# Side-chain choices in a nanobody against dihydroneopterin aldolase

The starting design is a 120-residue nanobody that has no well-defined position on its target, an archaeal dihydroneopterin aldolase. All structures here are computed rather than measured, so every effect on binding is a prediction too.

Target sequence: MPGDRETLADSRFRCNDRERACFEAGIKMATIYHQFVGTPFCERNVGDLEKTIAECIKVQPYVRDAEVSIRRGCGDKEDQYSYTSLTGDMIDATVVVELGGASVKAVMRYDAELGYPLMYIEDIQ

Starting nanobody: QVQLQESGGGLVQPGGSLRLSCAASGFTVSKAIMYWVRQAPEKGLEWVSTIFPDDGSTYYKDSVKGRFTVSRDNAKNTLYLQMNSLKPEDAAQYYCAAIVFSKYGVYLYRGQGTQVTVSS

Predicted starting complex, target first:
Amino acid sequence: MPGDRETLADSRFRCNDRERACFEAGIKMATIYHQFVGTPFCERNVGDLEKTIAECIKVQPYVRDAEVSIRRGCGDKEDQYSYTSLTGDMIDATVVVELGGASVKAVMRYDAELGYPLMYIEDIQ
Amino acid sequence: QVQLQESGGGLVQPGGSLRLSCAASGFTVSKAIMYWVRQAPEKGLEWVSTIFPDDGSTYYKDSVKGRFTVSRDNAKNTLYLQMNSLKPEDAAQYYCAAIVFSKYGVYLYRGQGTQVTVSS
Repeated sequence: MPGDRETLADSRFRCNDRERACFEAGIKMATIYHQFVGTPFCERNVGDLEKTIAECIKVQPYVRDAEVSIRRGCGDKEDQYSYTSLTGDMIDATVVVELGGASVKAVMRYDAELGYPLMYIEDIQ
Repeated sequence: QVQLQESGGGLVQPGGSLRLSCAASGFTVSKAIMYWVRQAPEKGLEWVSTIFPDDGSTYYKDSVKGRFTVSRDNAKNTLYLQMNSLKPEDAAQYYCAAIVFSKYGVYLYRGQGTQVTVSS
């Protein structure tokens, strides 16, 4: 039974709602970073890809909101090769997770000083 | 379980036409990003065309624009690539690919491919 399985799965968590919301936000960031690698896109369709990724993350458990943007100026010349293959390093994202009474905003944002996209919790309520 | 099965490849003369099919199971094609890539001998994978979920916006590599048409038949859960005015440069193994969204995750799948040969 789907409801019984979800109740059983919830019983495995030895943490409060706030801690679990942070964990879930981390899972969603990892999904965005890894699961779209290799997706081809071009300048004409990158907006559709951003929107589609965001909508697909919004249907994941506990997600209230998601925004995705793909940085296209980092080392690629789309016009010369007609398309680009997506990598996680190109992605900036924001995800809001709500679970129980807890709300968590997580971000993935390229940090030029670090040289990679940093994933972190920006806000916890 | 997700499966993609391409068909419709073959031998065709320059200027001829073929329609490739990709039968999908385990997910709904209208809810996935569906795309075609191809690989010629001794070359890398080359993106050909994409159709986006829901409203079905389509995009093409410049060299095939106007000659190829990507489409889907939601009742048959099948993706198509209509290839017209085929050139020797179009000869390749063609792969159907999908980015599948579910409440359990996002997954990338690619079929086994179908061969297109263009020769006189």

Residues are numbered sequentially along each chain, without an antibody numbering scheme. CDR1, CDR2 and CDR3 are the nanobody's variable loops. Each mutant is built from the running best and compared with it.

## 1. Ser57Asn and Ile99Val

With Ser57Asn in CDR2 and Ile99Val in CDR3, predicted binding improves. The nanobody now takes a definite position, with its Asn57 hydrogen-bonding to target Asp48 and its Val99 resting against target Phe36 and Thr39.

Asparagine reaches farther than serine and can donate a hydrogen bond to a carboxylate, while valine offers a compact nonpolar surface to an aromatic ring. Either could help, and this mutant cannot separate them. Both are carried forward.

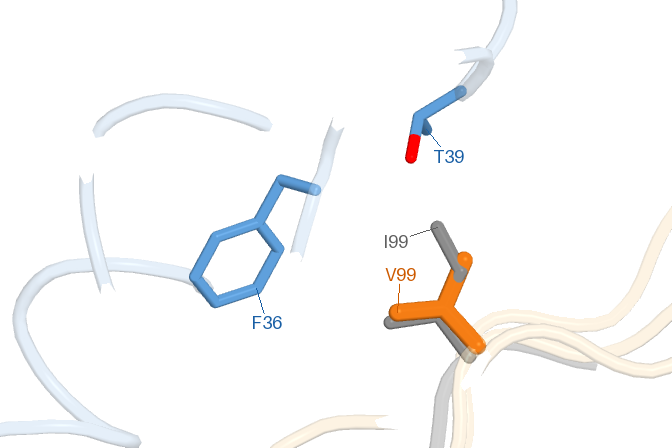
Ile99Val beside target Phe36 and Thr39, with the old side chain in gray, the new one in orange and target residues in blue. Dashes in these pictures mark polar contacts in a single prediction; some don't hold up in repeat predictions, and the text doesn't count them.

## 2. Phe52Lys

Once Phe52Lys is introduced into CDR2, the modelled interaction weakens sharply. In the running best, Phe52 lies against target Asn45, Asp48 and Leu49, where a loop meets a helix. With lysine, the nanobody can no longer be placed reliably. A positive charge near an aspartate looks attractive, but a flexible chain probably cannot replace the ring's broad packing surface. Phe52 stays.

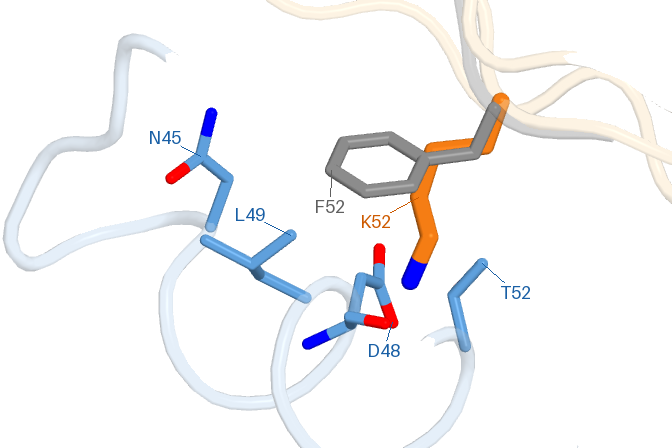
Phe52Lys, laid onto the earlier design's pose, with target Asn45, Asp48, Leu49 and Thr52.

## 3. Asp54Gly and Lys103Tyr

For the mutant combining Asp54Gly and Lys103Tyr, binding is expected to remain about the same. Binder position 54, in CDR2, makes no lasting target contact with either residue. In CDR3, Lys103 gives up a salt bridge to target Glu6, and Tyr103 instead lies against target Glu6 and Pro61. The new packing may offset the lost charge pair, or neither may matter much. The running best is unchanged.

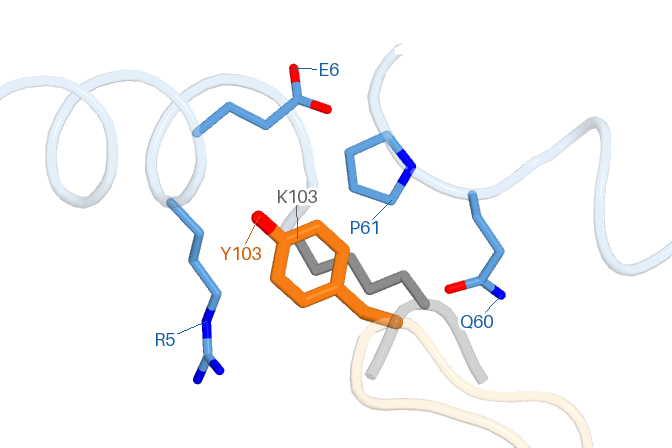
Lys103Tyr with target Arg5, Glu6, Gln60 and Pro61.

## 4. Tyr35Phe and Pro53Lys

The mutant carrying Tyr35Phe and Pro53Lys is predicted to perform far worse than the running best. Beforehand, Tyr35 in CDR1 contacts target Pro40, and Pro53 in CDR2 contacts target Thr52. Afterward, no dependable binding arrangement emerges. One mutation removes a hydroxyl, and the other replaces a small, rigid residue with a long, charged one. Either or both could be responsible, and neither is kept.

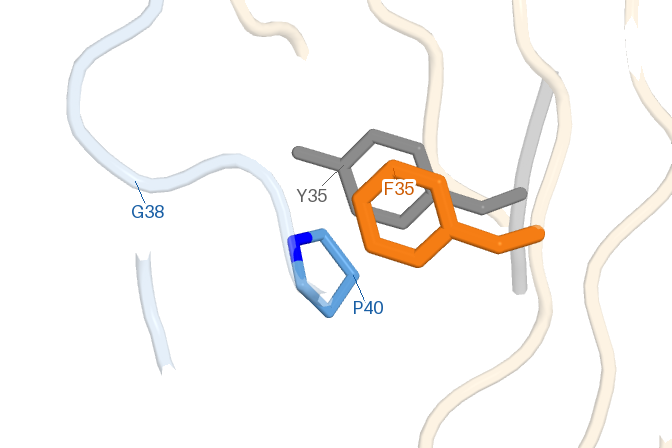
Tyr35Phe with target Gly38 and Pro40.

## 5. Tyr35Glu and Asn57Tyr

Engineered into the running best, Tyr35Glu and Asn57Tyr greatly loosen predicted binding. The nanobody's placement becomes uncertain, so we can reason only from the old contacts. Glutamate puts a charge where a ring met target Pro40, and tyrosine puts a bulky ring where a small amide bonded to target Asp48. Both are plausible liabilities, but their shares are unknown. The pair is dropped.

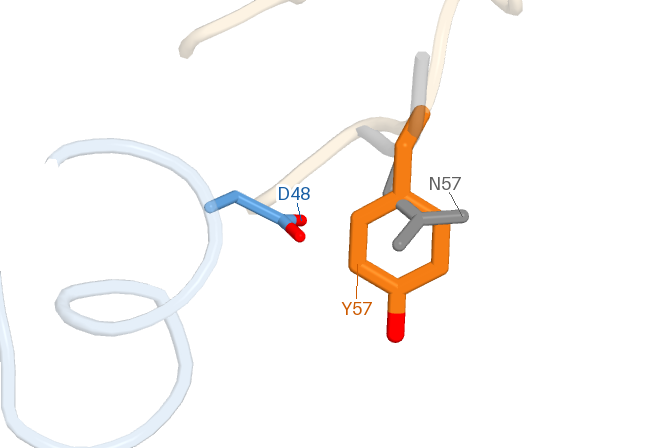
Asn57Tyr, laid onto the earlier design's pose, with target Asp48.

## 6. Tyr59Leu

With Tyr59Leu, computed binding comes out far weaker than for the running best. Tyr59 in CDR2 does two jobs: it lies along target Arg44, Asn45 and Asp48, and it hydrogen-bonds to that same aspartate. The leucine mutant has no settled position on the target. Leucine is shorter, lacks a flat face and has no side-chain donor, which suggests that hydrophobicity alone is insufficient at this polar patch. Tyr59 stays.

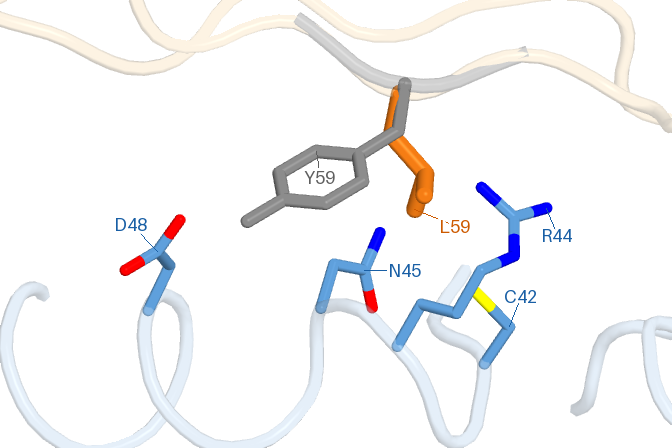
Tyr59Leu, laid onto the earlier design's pose, with target Cys42, Arg44, Asn45 and Asp48.

## 7. Tyr59Lys

In the case of Tyr59Lys, predicted binding suffers severely. The tyrosine's packing and hydrogen bond are again removed, and no reliable complex results. Lysine could in principle pair with target Asp48, but it would also bring positive charge near target Arg44. Since uncharged leucine fares badly too, the simpler inference is that the site favors tyrosine's ring, its hydroxyl or both. The mutation is discarded.

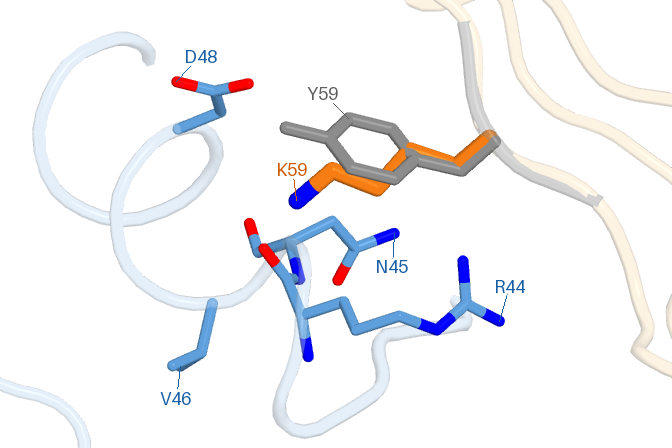
Tyr59Lys, laid onto the earlier design's pose, with target Arg44, Asn45, Val46 and Asp48.

## 8. Phe52His

Once Phe52His is in place, the computed interaction weakens greatly. The fit against target Asn45, Asp48 and Leu49 gives way to an uncertain placement. Histidine is aromatic, but it is smaller and more polar than phenylalanine. Taken with the lysine result, this suggests that binder position 52 needs a sizable nonpolar surface, which not every ring supplies. Phe52 is retained.

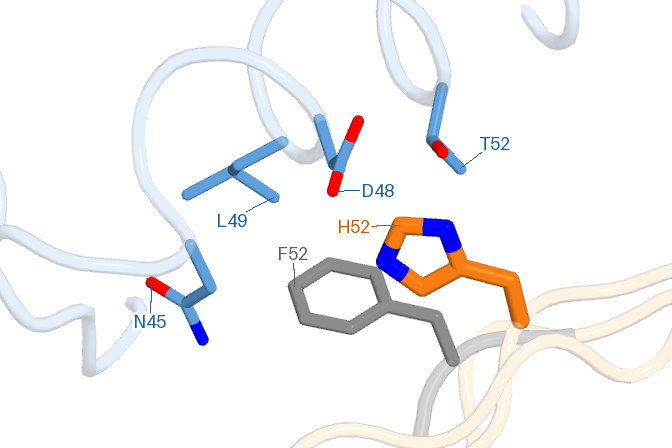
Phe52His with target Asn45, Asp48, Leu49 and Thr52.

## 9. Phe52His and Val106Gln

For the mutant pairing Phe52His with Val106Gln, binding is expected to deteriorate steeply. Val106 in CDR3 sits against Gln35 and Phe36 on a target helix, whereas the double mutant has no clear docking position. Glutamine may suit that aromatic neighbor less well, but Phe52His alone already causes a large loss, so we learn little about binder position 106. Neither mutation goes forward.

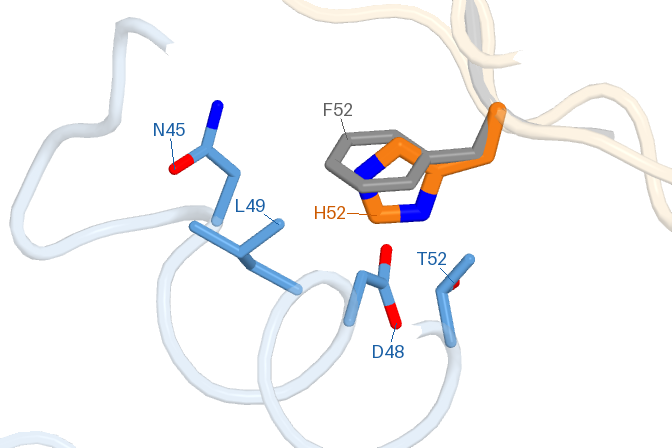
Phe52His in the double mutant, laid onto the earlier design's pose, with target Asn45, Asp48, Leu49 and Thr52.

## 10. Tyr107Phe

Against the target, the Tyr107Phe mutant is predicted to do worse than the running best. This CDR3 residue only grazes target Gln35, with or without its hydroxyl. Elsewhere, the binder's framework residue Trp47 even gains a contact with target Cys42. These contacts do not explain the loss. Tyr107 stays.

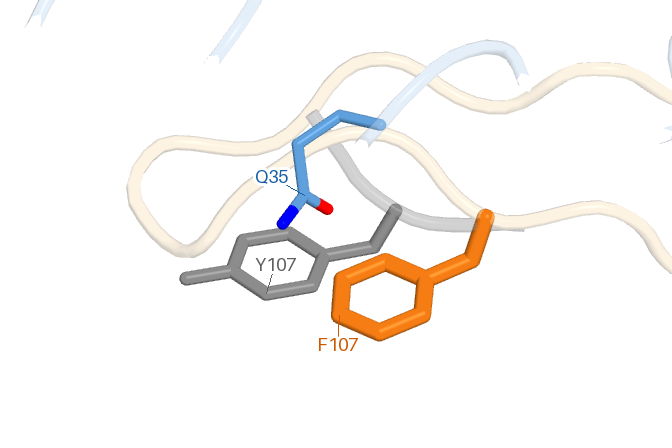
Tyr107Phe with target Gln35.

## 11. Lys103Asp

Built into the running best, Lys103Asp roughly preserves modelled binding. The salt bridge to target Glu6 disappears, and the aspartate merely brushes target Gln60 and Pro61. Meanwhile, binder Lys61 gains a hydrogen bond to the backbone of target Gln80.

That bond may compensate, but both the tyrosine and aspartate mutants lose the salt bridge at no evident cost, so it probably contributes little. Charge pairs exposed to water often behave this way. The running best keeps Lys103.

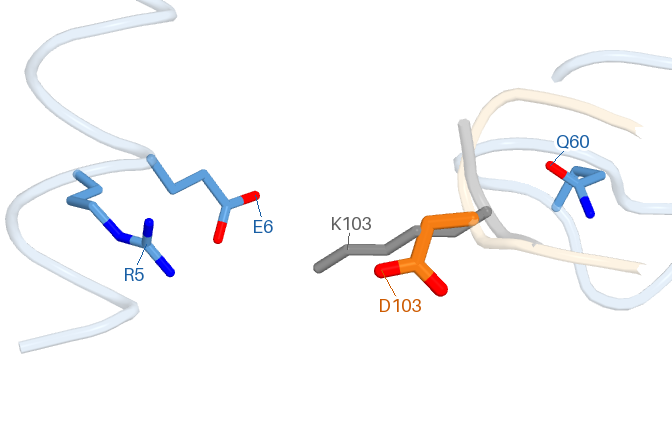
Lys103Asp with target Arg5, Glu6 and Gln60.

## 12. Phe101Asp

With Phe101Asp, predicted binding comes out much weaker than for the running best. Phe101 in CDR3 nestles against Phe36, Thr52 and Cys56, all in target helices. With aspartate, the nanobody loses its defined position. The likely reason is that a short carboxylate covers little of this largely nonpolar patch and is costly to remove from water. Phe101 is kept.

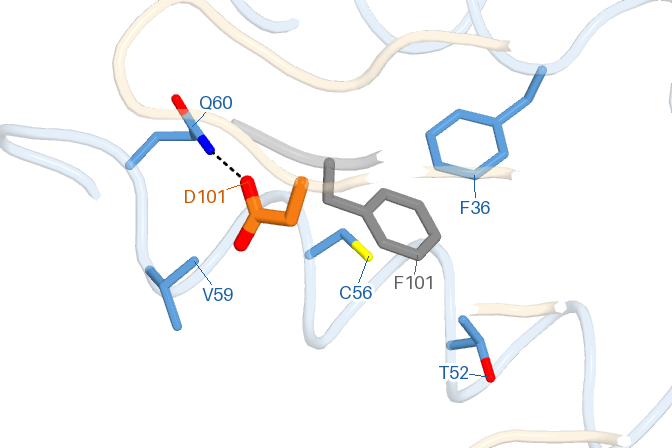
Phe101Asp with target Phe36, Thr52, Cys56, Val59 and Gln60.

## 13. Ile33Leu

As for Ile33Leu, computed binding improves. Ile33 in CDR1 contacts Thr52 on a target helix, while Leu33 meets Thr39 on a target strand. The two side chains are equal in size but branch at different carbons, so the gain plausibly reflects shape. This mutant becomes the running best.

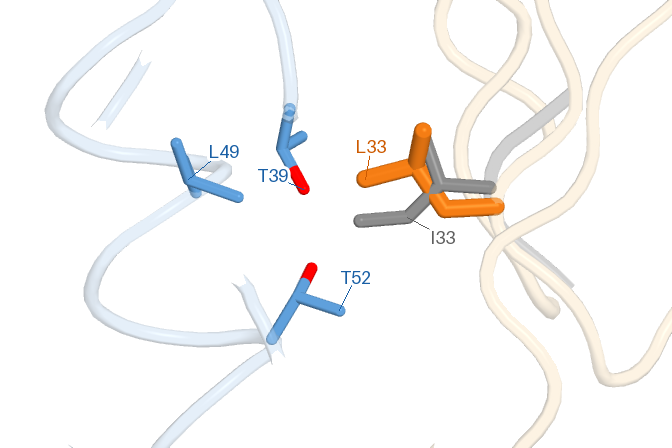
Ile33Leu with target Thr39, Leu49 and Thr52.

## 14. Ser102Gly

Once Ser102Gly is introduced, the predicted interaction weakens. Ser102 in CDR3 hydrogen-bonds through its backbone to target Gln60, whereas Gly102 makes only glancing contact there. Glycine has the same backbone groups but is more flexible, so the loop may no longer hold them in position. Ser102 stays.

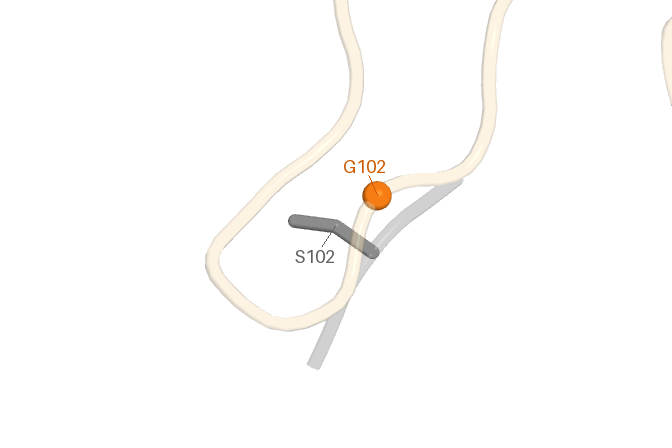
Ser102Gly, with no target residue close enough to be drawn.

## 15. Val99Ile

For the Val99Ile mutant, binding is expected to improve. Binder Val99 touches target Phe36 and Thr39, while Ile99 keeps only the Phe36 contact. Two backbone hydrogen bonds appear elsewhere, from binder Trp47 to target Tyr83 and from binder Leu108 to target Gln35. In exchange, binder Leu33 leaves target Thr39, and binder Phe101 leaves target Phe36 and Thr52.

The extra carbon may shift how the nanobody sits, with the new bonds outweighing the lost packing. The mutation is kept and restores the starting residue. This points to Asn57 as the useful half of the first mutant, although Leu33 has since changed the context.

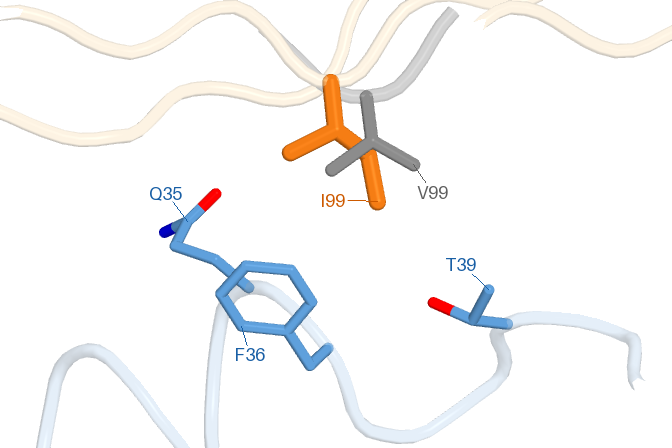
Val99Ile with target Gln35, Phe36 and Thr39.

## The resulting design

Mutant 15 is the overall best, with far better predicted binding than the start and a confidently modelled interface. It differs from the start only by Ile33Leu and Ser57Asn.

Final nanobody: QVQLQESGGGLVQPGGSLRLSCAASGFTVSKALMYWVRQAPEKGLEWVSTIFPDDGNTYYKDSVKGRFTVSRDNAKNTLYLQMNSLKPEDAAQYYCAAIVFSKYGVYLYRGQGTQVTVSS

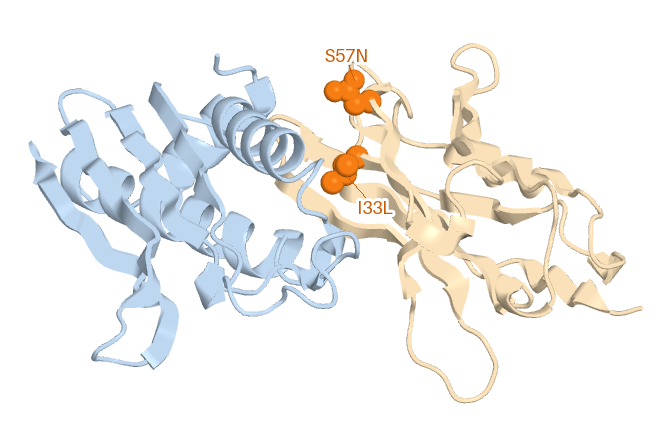
The final complex, with the target in pale blue, the binder in pale orange and side chains that differ from the start as orange spheres.

## What this target wants from a binder

In CDR2, the predictions favor aromatic packing and hydrogen-bond donors around target Asp48. Binder Phe52 supplies a nonpolar ring, Asn57 a donor, and Tyr59 both. Binder Pro53 meets target Thr52, while the rings of binder Tyr35 and Trp47 cover target Pro40, although none of these three is tested alone.

In CDR3, they favor nonpolar side chains against the target's helices: binder Ile99 and Val106 at target Phe36, and binder Phe101 at target Cys56. They also prefer serine to glycine at binder position 102, whose backbone bonds to target Gln60. Binder Leu33 and Tyr107 are favored too, for reasons the final contacts leave unclear.

The changes to avoid, by these predictions, are charged or smaller replacements for binder Phe52, Tyr59 and Phe101, even when an opposite charge on the target lies nearby. Binder positions 54 and 103 appear to leave the most room for variation.